# Reshaping a nanobody against a GIY-YIG nuclease

The target, a GIY-YIG nuclease family protein from Calditrichota (possibly one domain of it): MEACYLYILYSPSLDRYYVGTSHKPHLRLKYHNSSPRGYTRGGRPWKLVYVKEFASRAVAQKWERWLKQQKNRHLIERMLRGEFNWGE

The starting nanobody, 125 residues long: QVQLVESGGGLVQAGGSLRLACIASGRTFDIKATAWFRQAPGKEREFVAAITSFGGRTYYGESVKGRFTISRDNAKNTVYLQMNRLKPEDTAVYFCAATTIQTDGVREEELIDFWGQGTQVTVSS

Co-folded model of the target and the binder:
């Protein structure tokens, strides 16, 4: 019912991606760049590079888990180029 | 660093047409999508249309669907908004917008990285 977003952040300093879900990915980015603690603290500043809307939080979290399980940087980079279809 | 410049605004009678252009300069390779938003006096800015850089997929706001067409000319770094069958309620300042985020949902202005200055469209009865 309420839309939820899968988002991807990139850290230039670590050369790493972070995958998350949120109803407000721009606020989540702000948190990752400013919180005194958190998993992403070491790679600041992070950049928001990908946002995909899904119909619900459950659907977004399902695809987040799937994407994290792939552990596949090339897949993420294809997504960032617009060369990936979620099959909706 | 991207600059967006709009043109093509003006005064038109209801039922008429206008074509807006948004010319991008600077690091235009970084642009992943270009959109149009509009703001009428006393109202919140609202999404009008968007086109993705890859694949050229288009998205429209409900109130303009079927009347407006967004298109892109890559050789000129220009995105157009063709506005047909204009109504007085289409009167607004129209802003070109661009994002460096790969997304199919450019309707969220929080995801926009660059904004143009805006061009006035006035539709008279």
């Amino acid at each position: 019912m309420e839309a939820c977003y899968l988002y991807i952040l990139y850290s230039p300093s670590l050369d790493r991606y972070y995958v998350g879900t949120s109803h407000k990915p721009h606020l989540r980015l702000k948190y990752h760049n400013s919180s005194p603690r958190g998993y992403t603290r070491g790679g600041r500043p992070w950049k928001l590079v990908y946002v995909k809307e899904f119909a619900s939080r459950a659907v977004a979290q399902k695809w987040e888990r799937w994407l994290k399980q792939q552990k596949n940087r090339h897949l993420i980079e294809r997504m960032l180029r617009g060369e990936f279809n979620w099959g909706e | 660093q991207v600059q967006l410049v709009e043109s093509g605004g003006g005064l038109v009678q209801a039922g008429g047409s206008l074509r807006l252009a948004c010319i991008a300069s600077g690091r235009t390779f970084d642009i992943k999508a270009t959109a149009w938003f509009r703001q009428a006096p006393g109202k919140e800015r609202e999404f009008v249309a968007a086109i993705t850089s890859f694949g050229g997929r288009t998205y429209y706001g409900e109130s303009v669907k079927g009347r407006f067409t967004i298109s892109r000319d890559n050789a000129k770094n220009t995105v157009y908004l063709q506005m047909n069958r204009l109504k007085p309620e289409d009167t607004a300042v129209y802003f070109c917008a661009a994002t460096t985020i790969q997304t199919d949902g450019v309707r969220e202005e929080e995801l926009i990285d660059f904004w143009g200055q805006g061009t006035q469209v006035t539709v008279s009865s």

The site centered on a target strand running from Lys47 to Glu53, with Tyr5, His26 and the stretch around Leu80 nearby. The nanobody met it mainly through CDR3. Residues are numbered sequentially along each chain, not by an antibody scheme.

All structures and binding changes here were computed, not measured. Each candidate was made from the current lead and compared with it, and its substitutions were kept only if it took over.

## The strand edge at Val49 and Val51

The first candidate changed the binder's glutamine 102 to aspartate. Gln102 had formed backbone hydrogen bonds with the target's Val49 and Val51 and rested against Tyr50, Leu80 and Gly82. The variant was predicted to be a much weaker binder. It had no reliable docked position, perhaps because a short, charged side chain suited this largely nonpolar spot poorly.

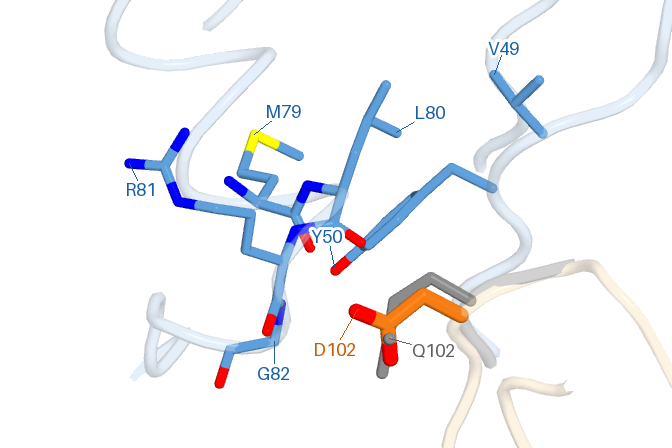
Glutamine 102 to aspartate, overlaid on the earlier pose near the target's Val49, Tyr50 and Leu80, with the old side chain gray, the new one orange and target residues blue. Throughout, dashed lines are the polar contacts of just the one model drawn; the text follows the consensus of the predictions, so the two can differ.

Next, the same glutamine 102 became phenylalanine. In the prediction, the current lead remained the better binder. Again the complex could not be placed with confidence. A greasier side chain was apparently not enough, and the spot may prefer something neutral and flexible.

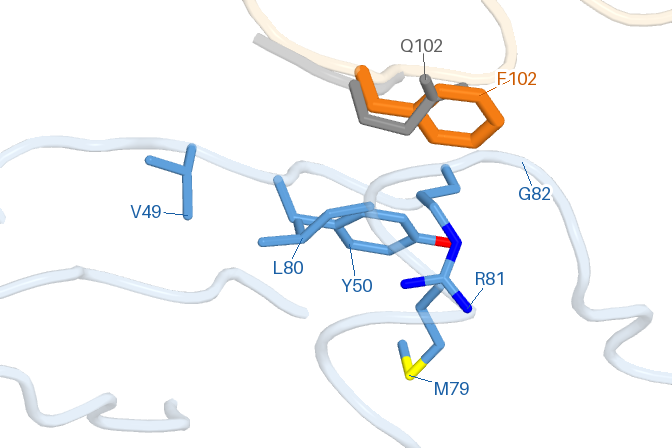
Glutamine 102 to phenylalanine, near the target's Val49, Tyr50 and Leu80.

## The surface around Tyr5 and Glu53

The binder's glycine 105, which had no consistent contact with the target, was changed to leucine. This greatly improved predicted binding, and the candidate became the current lead. Leu105 lay against the target's Tyr5, Val51 and Glu53, probably burying surface that glycine had left uncovered. Elsewhere, the binder's Lys32 gained a hydrogen bond to the target's Leu80 backbone, while Asp104 lost its salt bridge to the target's Lys52 and Leu111 came away from the target's Val51.

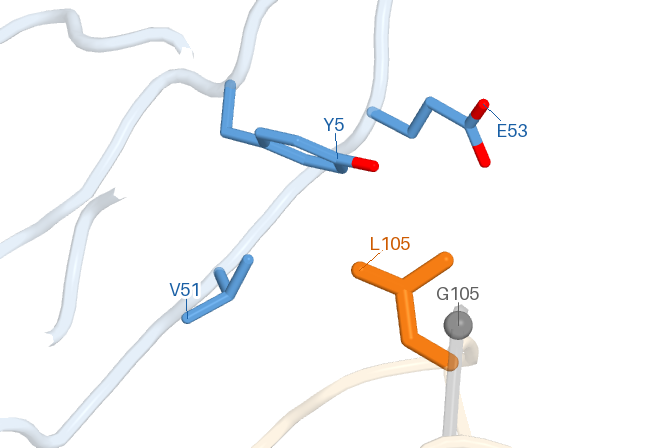
Glycine 105 to leucine, with the target's Tyr5, Val51 and Glu53.

Two substitutions followed together: glutamate 108 to arginine and leucine 111 to tryptophan. By then Glu108 had no lasting contact, and Leu111 only grazed the target's His26 and Leu48. The double mutant was expected to bind more avidly, and it took over as the current lead.

Arg108 formed a salt bridge with the target's Glu53, and Trp111 spread across Tyr5, Pro25, His26 and Val51. The binder's Asp30 and Asp104 also paired with the target's Lys47 and Lys52, respectively, and its Phe54 shifted from Gly82 to Arg81. Either the complementary charge or the broader ring could have helped.

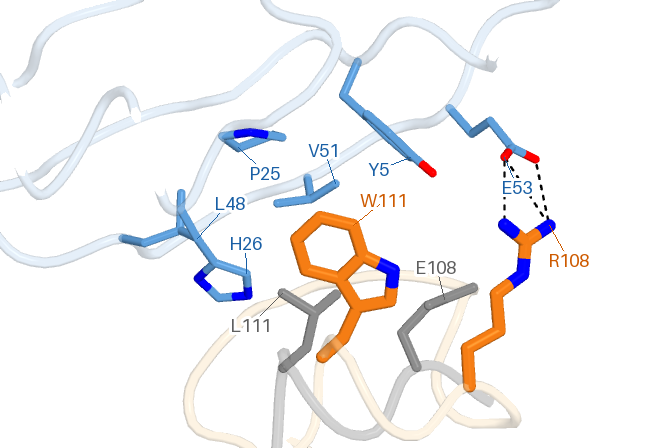
Leucine 111 to tryptophan and glutamate 108 to arginine, with the target's Tyr5, Pro25, His26 and Glu53.

Leucine 105, now resting on the target's Tyr5 and Glu53, was then changed to isoleucine. Modelled binding was sharply diminished. Ile105 touched the same residues, so the contacts did not explain the drop. Isoleucine branches closer to the backbone, which may have strained the loop or spoiled the fit.

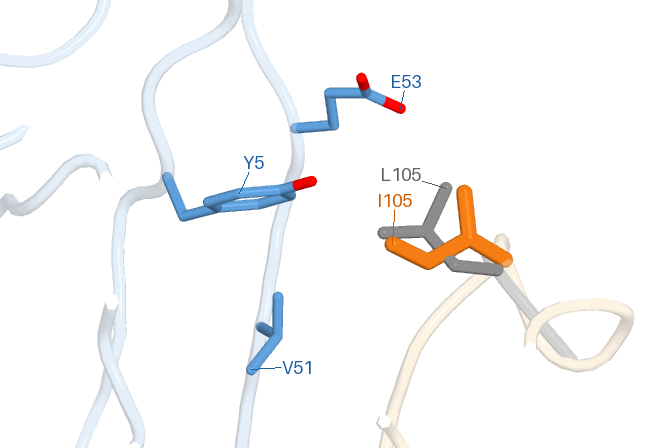
Leucine 105 to isoleucine, with the target's Tyr5, Val51 and Glu53.

## The central strand and its flanks

One candidate combined phenylalanine 54 to leucine with isoleucine 101 to alanine. Phe54 had leaned on the target's Arg81, and Ile101 on Leu48, Tyr50 and Val51. In the model, the pair appeared to disfavor binding strongly. Leu54 still reached Arg81, and the binder's Leu105 picked up Val51, but Ala101 touched only Leu48 and Val49. Reduced nonpolar coverage at either substituted position was a plausible cause.

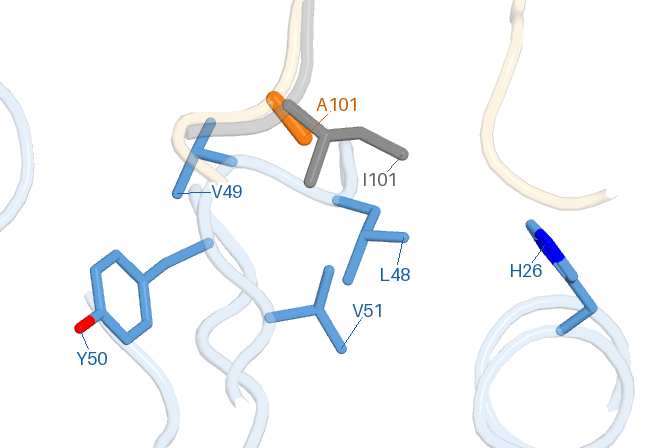
Isoleucine 101 to alanine, with the target's Leu48, Val49, Tyr50 and Val51.

Another paired threonine 103 to serine with arginine 108 to tyrosine. Thr103 had nestled against the target's Val51 and hydrogen-bonded to its backbone, while Arg108 bridged to Glu53. The result was a weaker predicted binder. Ser103 stayed against Val51 without the hydrogen bond, and Tyr108 found no steady partner. Either lost polar interaction might have been responsible.

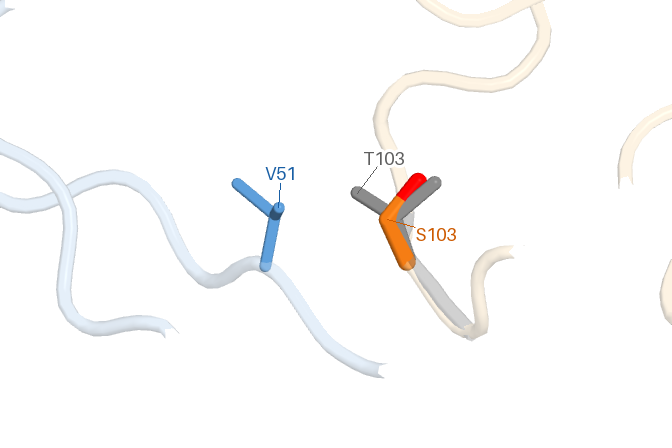
Threonine 103 to serine, beside the target's Val51.

Threonine 100 to valine came with arginine 108 to glutamate. Thr100 had only brushed the target's Lys47, Leu48 and Val49, whereas Arg108 held its salt bridge. The current lead was computed to outperform this candidate. Val100 skimmed Val49, and Glu108 put a negative charge near the target's Glu53. Repulsion was a likely contributor, though the valine's effect was not isolated and peripheral contacts also shifted.

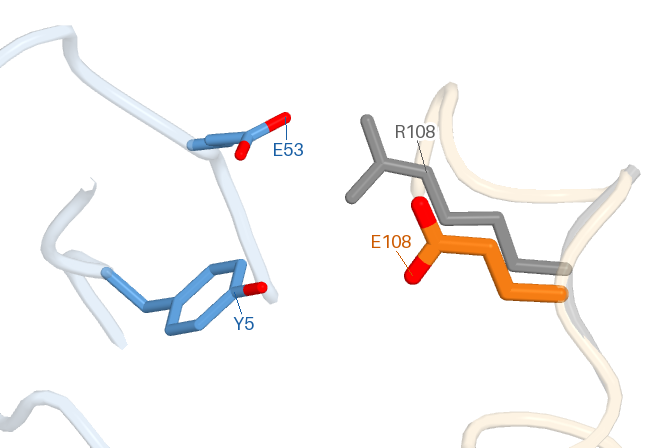
Arginine 108 to glutamate, with the target's Tyr5 and Glu53.

Isoleucine 101 to valine and tryptophan 111 to phenylalanine trimmed the side chains covering, respectively, the target's Leu48, Tyr50 and Val51 and its Tyr5, Pro25, His26 and Val51. Together they weakened predicted binding. Val101 kept its neighbors and added Val49, while Phe111 traded Tyr5 for Leu48. The smaller residues may have filled the space less completely.

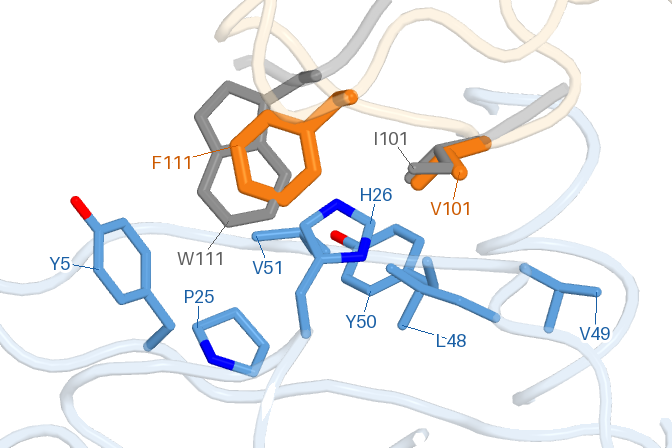
Tryptophan 111 to phenylalanine and isoleucine 101 to valine, with the target's Tyr5, Pro25, His26, Leu48 and Val51.

## The rim at Lys47 and His26

In CDR1, aspartate 30 to glutamine replaced the partner of the target's Lys47. The mutant was expected to bind about as well as the current lead, which stayed in place. Gln30 made only glancing contact with the lysine. The salt bridge seemed to be worth little, as is common where water competes for the charges.

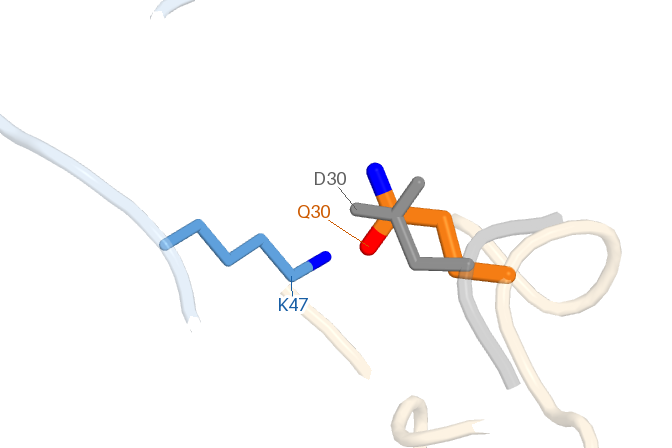
Aspartate 30 to glutamine, beside the target's Lys47.

Glutamate 110, which shared a backbone hydrogen bond with the target's His26, became threonine. Computed binding was essentially preserved, and the lead did not change. Thr110 kept that bond, suggesting that the side chain mattered little here.

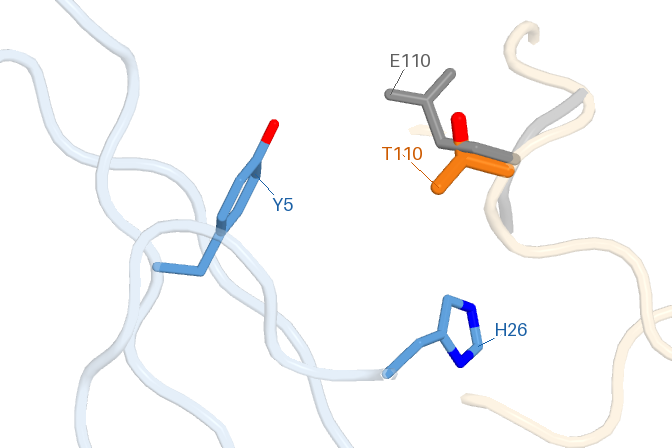
Glutamate 110 to threonine, with the target's Tyr5 and His26.

## Across the CDR loops

Lysine 32 to leucine was combined with tryptophan 111 to methionine. Lys32 had hydrogen-bonded to the target's Leu80 backbone, and Trp111 had covered the patch around Pro25. The prediction was heavily unfavorable for binding. No dependable bound arrangement emerged, so the loss of a polar side chain and that of a broad ring both remained possible causes.

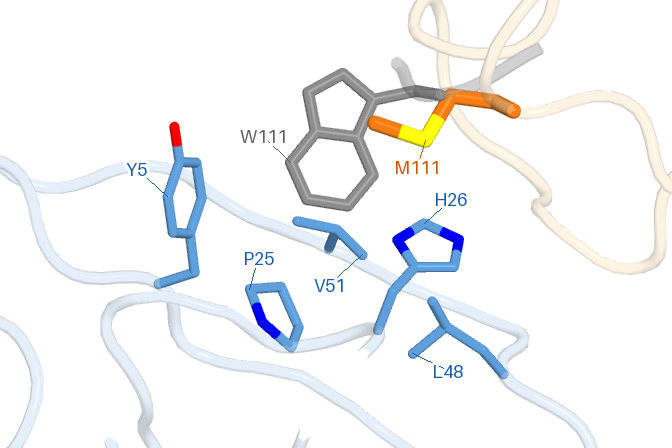
Tryptophan 111 to methionine, with the target's Tyr5, Pro25, His26 and Val51.

Isoleucine 101 to valine returned alongside aspartate 104 to glutamate. Ile101 had sat on the target's Leu48, Tyr50 and Val51, and Asp104 had paired with Lys52 while lying near the like-charged Glu88. This variant was modelled as a weaker binder. Val101 kept the same contacts, but Glu104 had no stable ones. The longer acid may have been misplaced, although the valine could also have contributed.

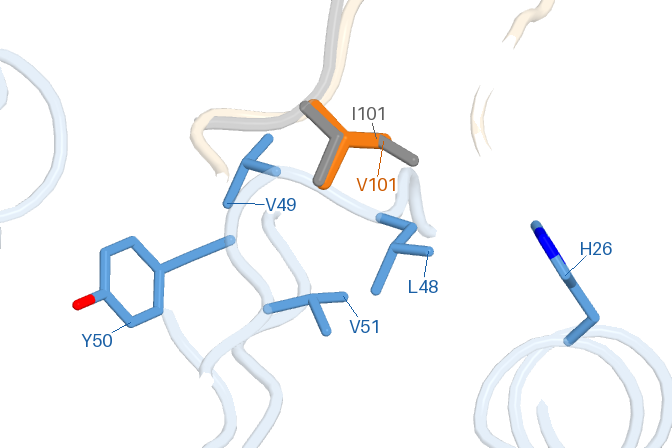
Isoleucine 101 to valine, with the target's Leu48, Tyr50 and Val51.

Leucine 105 to valine shortened the side chain lying on the target's Tyr5 and Glu53. The current lead was predicted to be by far the better binder. Val105 retained Glu53 but lost Tyr5, amid other shifts that included a new hydrogen bond from the binder's Asp104 to the Glu53 backbone. As with isoleucine, branching near the backbone may have been the problem.

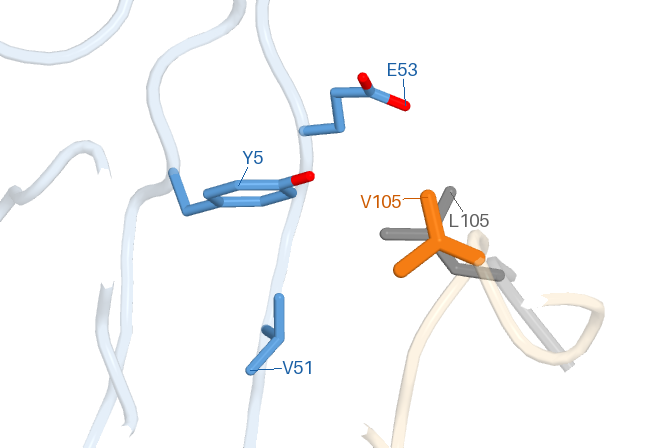
Leucine 105 to valine, with the target's Tyr5, Val51 and Glu53.

Phenylalanine 54 to leucine was next paired with threonine 103 to glutamine, altering the contact with the target's Arg81 and the hydrogen bond to its Val51. Predicted binding fell steeply. Leu54 moved to Gly82, and Gln103 touched Val51 without bonding to it. The binder's Leu105 also left Tyr5 and its Asp30 salt bridge opened, hinting at a wider disturbance from one or both substitutions.

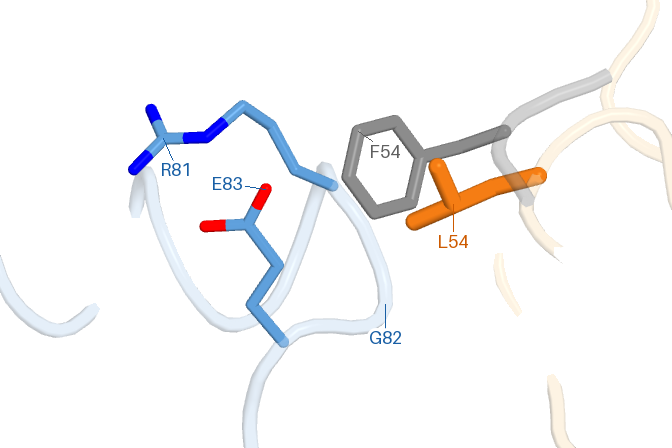
Phenylalanine 54 to leucine, with the target's Arg81, Gly82 and Glu83.

Leucine 105 to isoleucine and arginine 108 to glutamine changed two residues that met the target's Glu53. The mutant was expected to bind far less avidly. Ile105 still touched Tyr5 and Glu53, while Gln108 merely brushed them and made no salt bridge. Isoleucine alone had already caused a large drop, so this said little about glutamine.

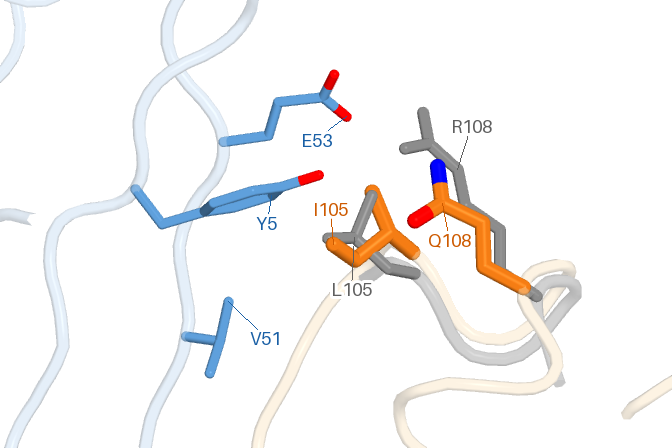
Leucine 105 to isoleucine and arginine 108 to glutamine, with the target's Tyr5, Val51 and Glu53.

Phenylalanine 54 to tryptophan and leucine 105 to phenylalanine enlarged the residues resting on the target's Arg81 and on its Tyr5 and Glu53. Modelled binding was greatly diminished. Trp54 extended its reach to Glu83, but Phe105 lost Tyr5. One or both rings may have been too bulky to seat well.

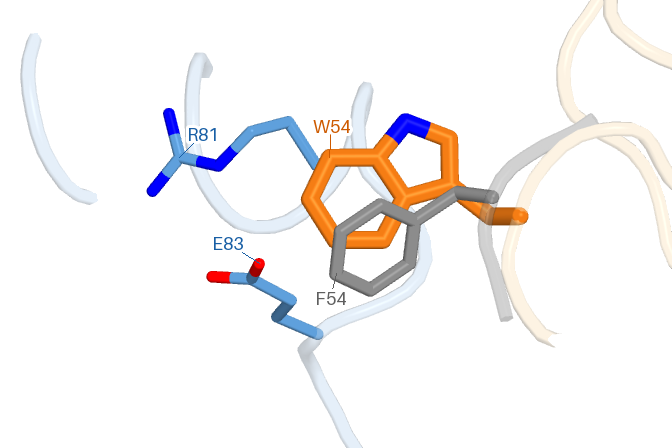
Phenylalanine 54 to tryptophan, with the target's Arg81 and Glu83.

Leucine 105 to valine and tryptophan 111 to valine shrank two side chains that shared the target's Tyr5. The combination appeared to disfavor binding in the model. Val105 kept Tyr5 and Glu53, but Val111 reached only His26. The drop was milder than with Val105 alone, possibly because the loop resettled: the binder's Ile101 and Asp104 gained contacts along the target's strand.

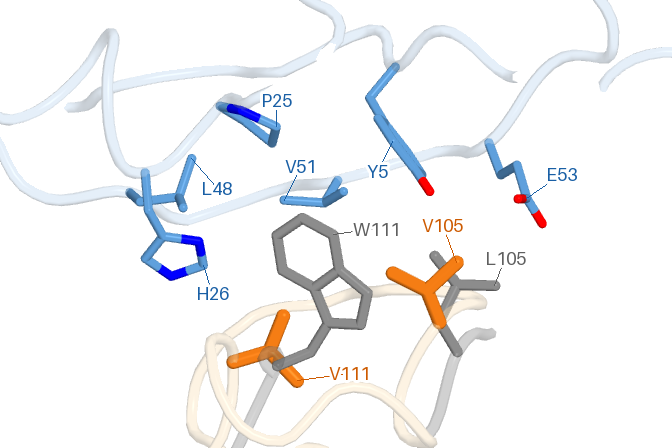
Tryptophan 111 to valine and leucine 105 to valine, with the target's Tyr5, Pro25, His26 and Glu53.

Isoleucine 101 to serine was tried with arginine 108 to lysine. Ile101 had covered the target's Leu48, Tyr50 and Val51, and Arg108 had paired with Glu53. This candidate was a far weaker predicted binder. Its position on the target was uncertain. Since lysine kept the positive charge, a small polar serine on a nonpolar patch was the likelier culprit, though neither was tested alone.

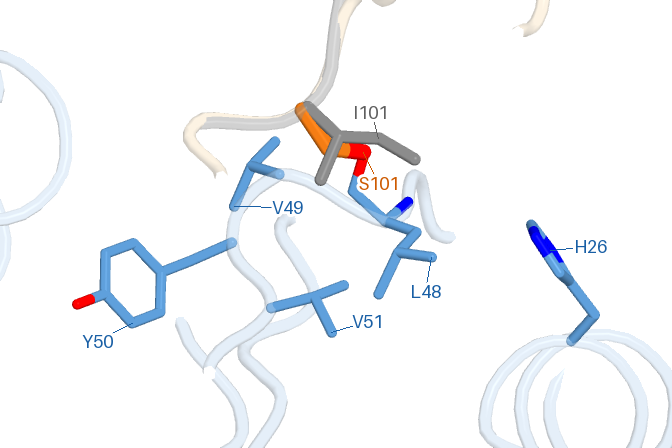
Isoleucine 101 to serine, with the target's Leu48, Tyr50 and Val51.

## The whole interface

The best design carried glycine 105 to leucine, glutamate 108 to arginine and leucine 111 to tryptophan. It was predicted to bind far better than the starting nanobody, with a confidently modelled interface.

Its sequence: QVQLVESGGGLVQAGGSLRLACIASGRTFDIKATAWFRQAPGKEREFVAAITSFGGRTYYGESVKGRFTISRDNAKNTVYLQMNRLKPEDTAVYFCAATTIQTDLVRREEWIDFWGQGTQVTVSS

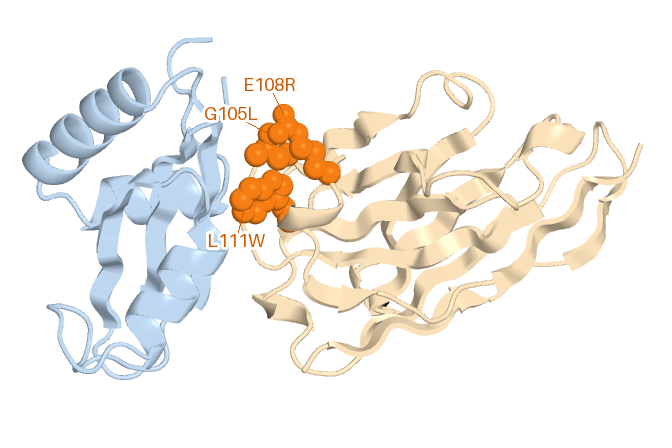
The final complex, with the target pale blue, the binder pale orange and the side chains that differ from the start as orange spheres.

## What this target wants

The predictions favored a CDR3 laid along the target's Val49 to Val51 strand, with neutral Gln102 pairing through its backbone and Thr103 adding a hydrogen bond. The clearest side-chain preference was for leucine at binder position 105, over the target's Tyr5 and Glu53.

Evidence from paired substitutions also favored a full-sized aliphatic residue at binder position 101, tryptophan at 111 against the target's Pro25 and His26, and arginine at 108 opposite Glu53. It supported keeping the binder's Lys32, Phe54 and Asp104, though none was varied alone. Positions 30 and 110 each tolerated a neutral polar replacement.

The predictions argued against aspartate or phenylalanine at 102, against glycine, isoleucine or valine at 105 and, less firmly, against shrinking 101 or 111 or placing an acid at 108.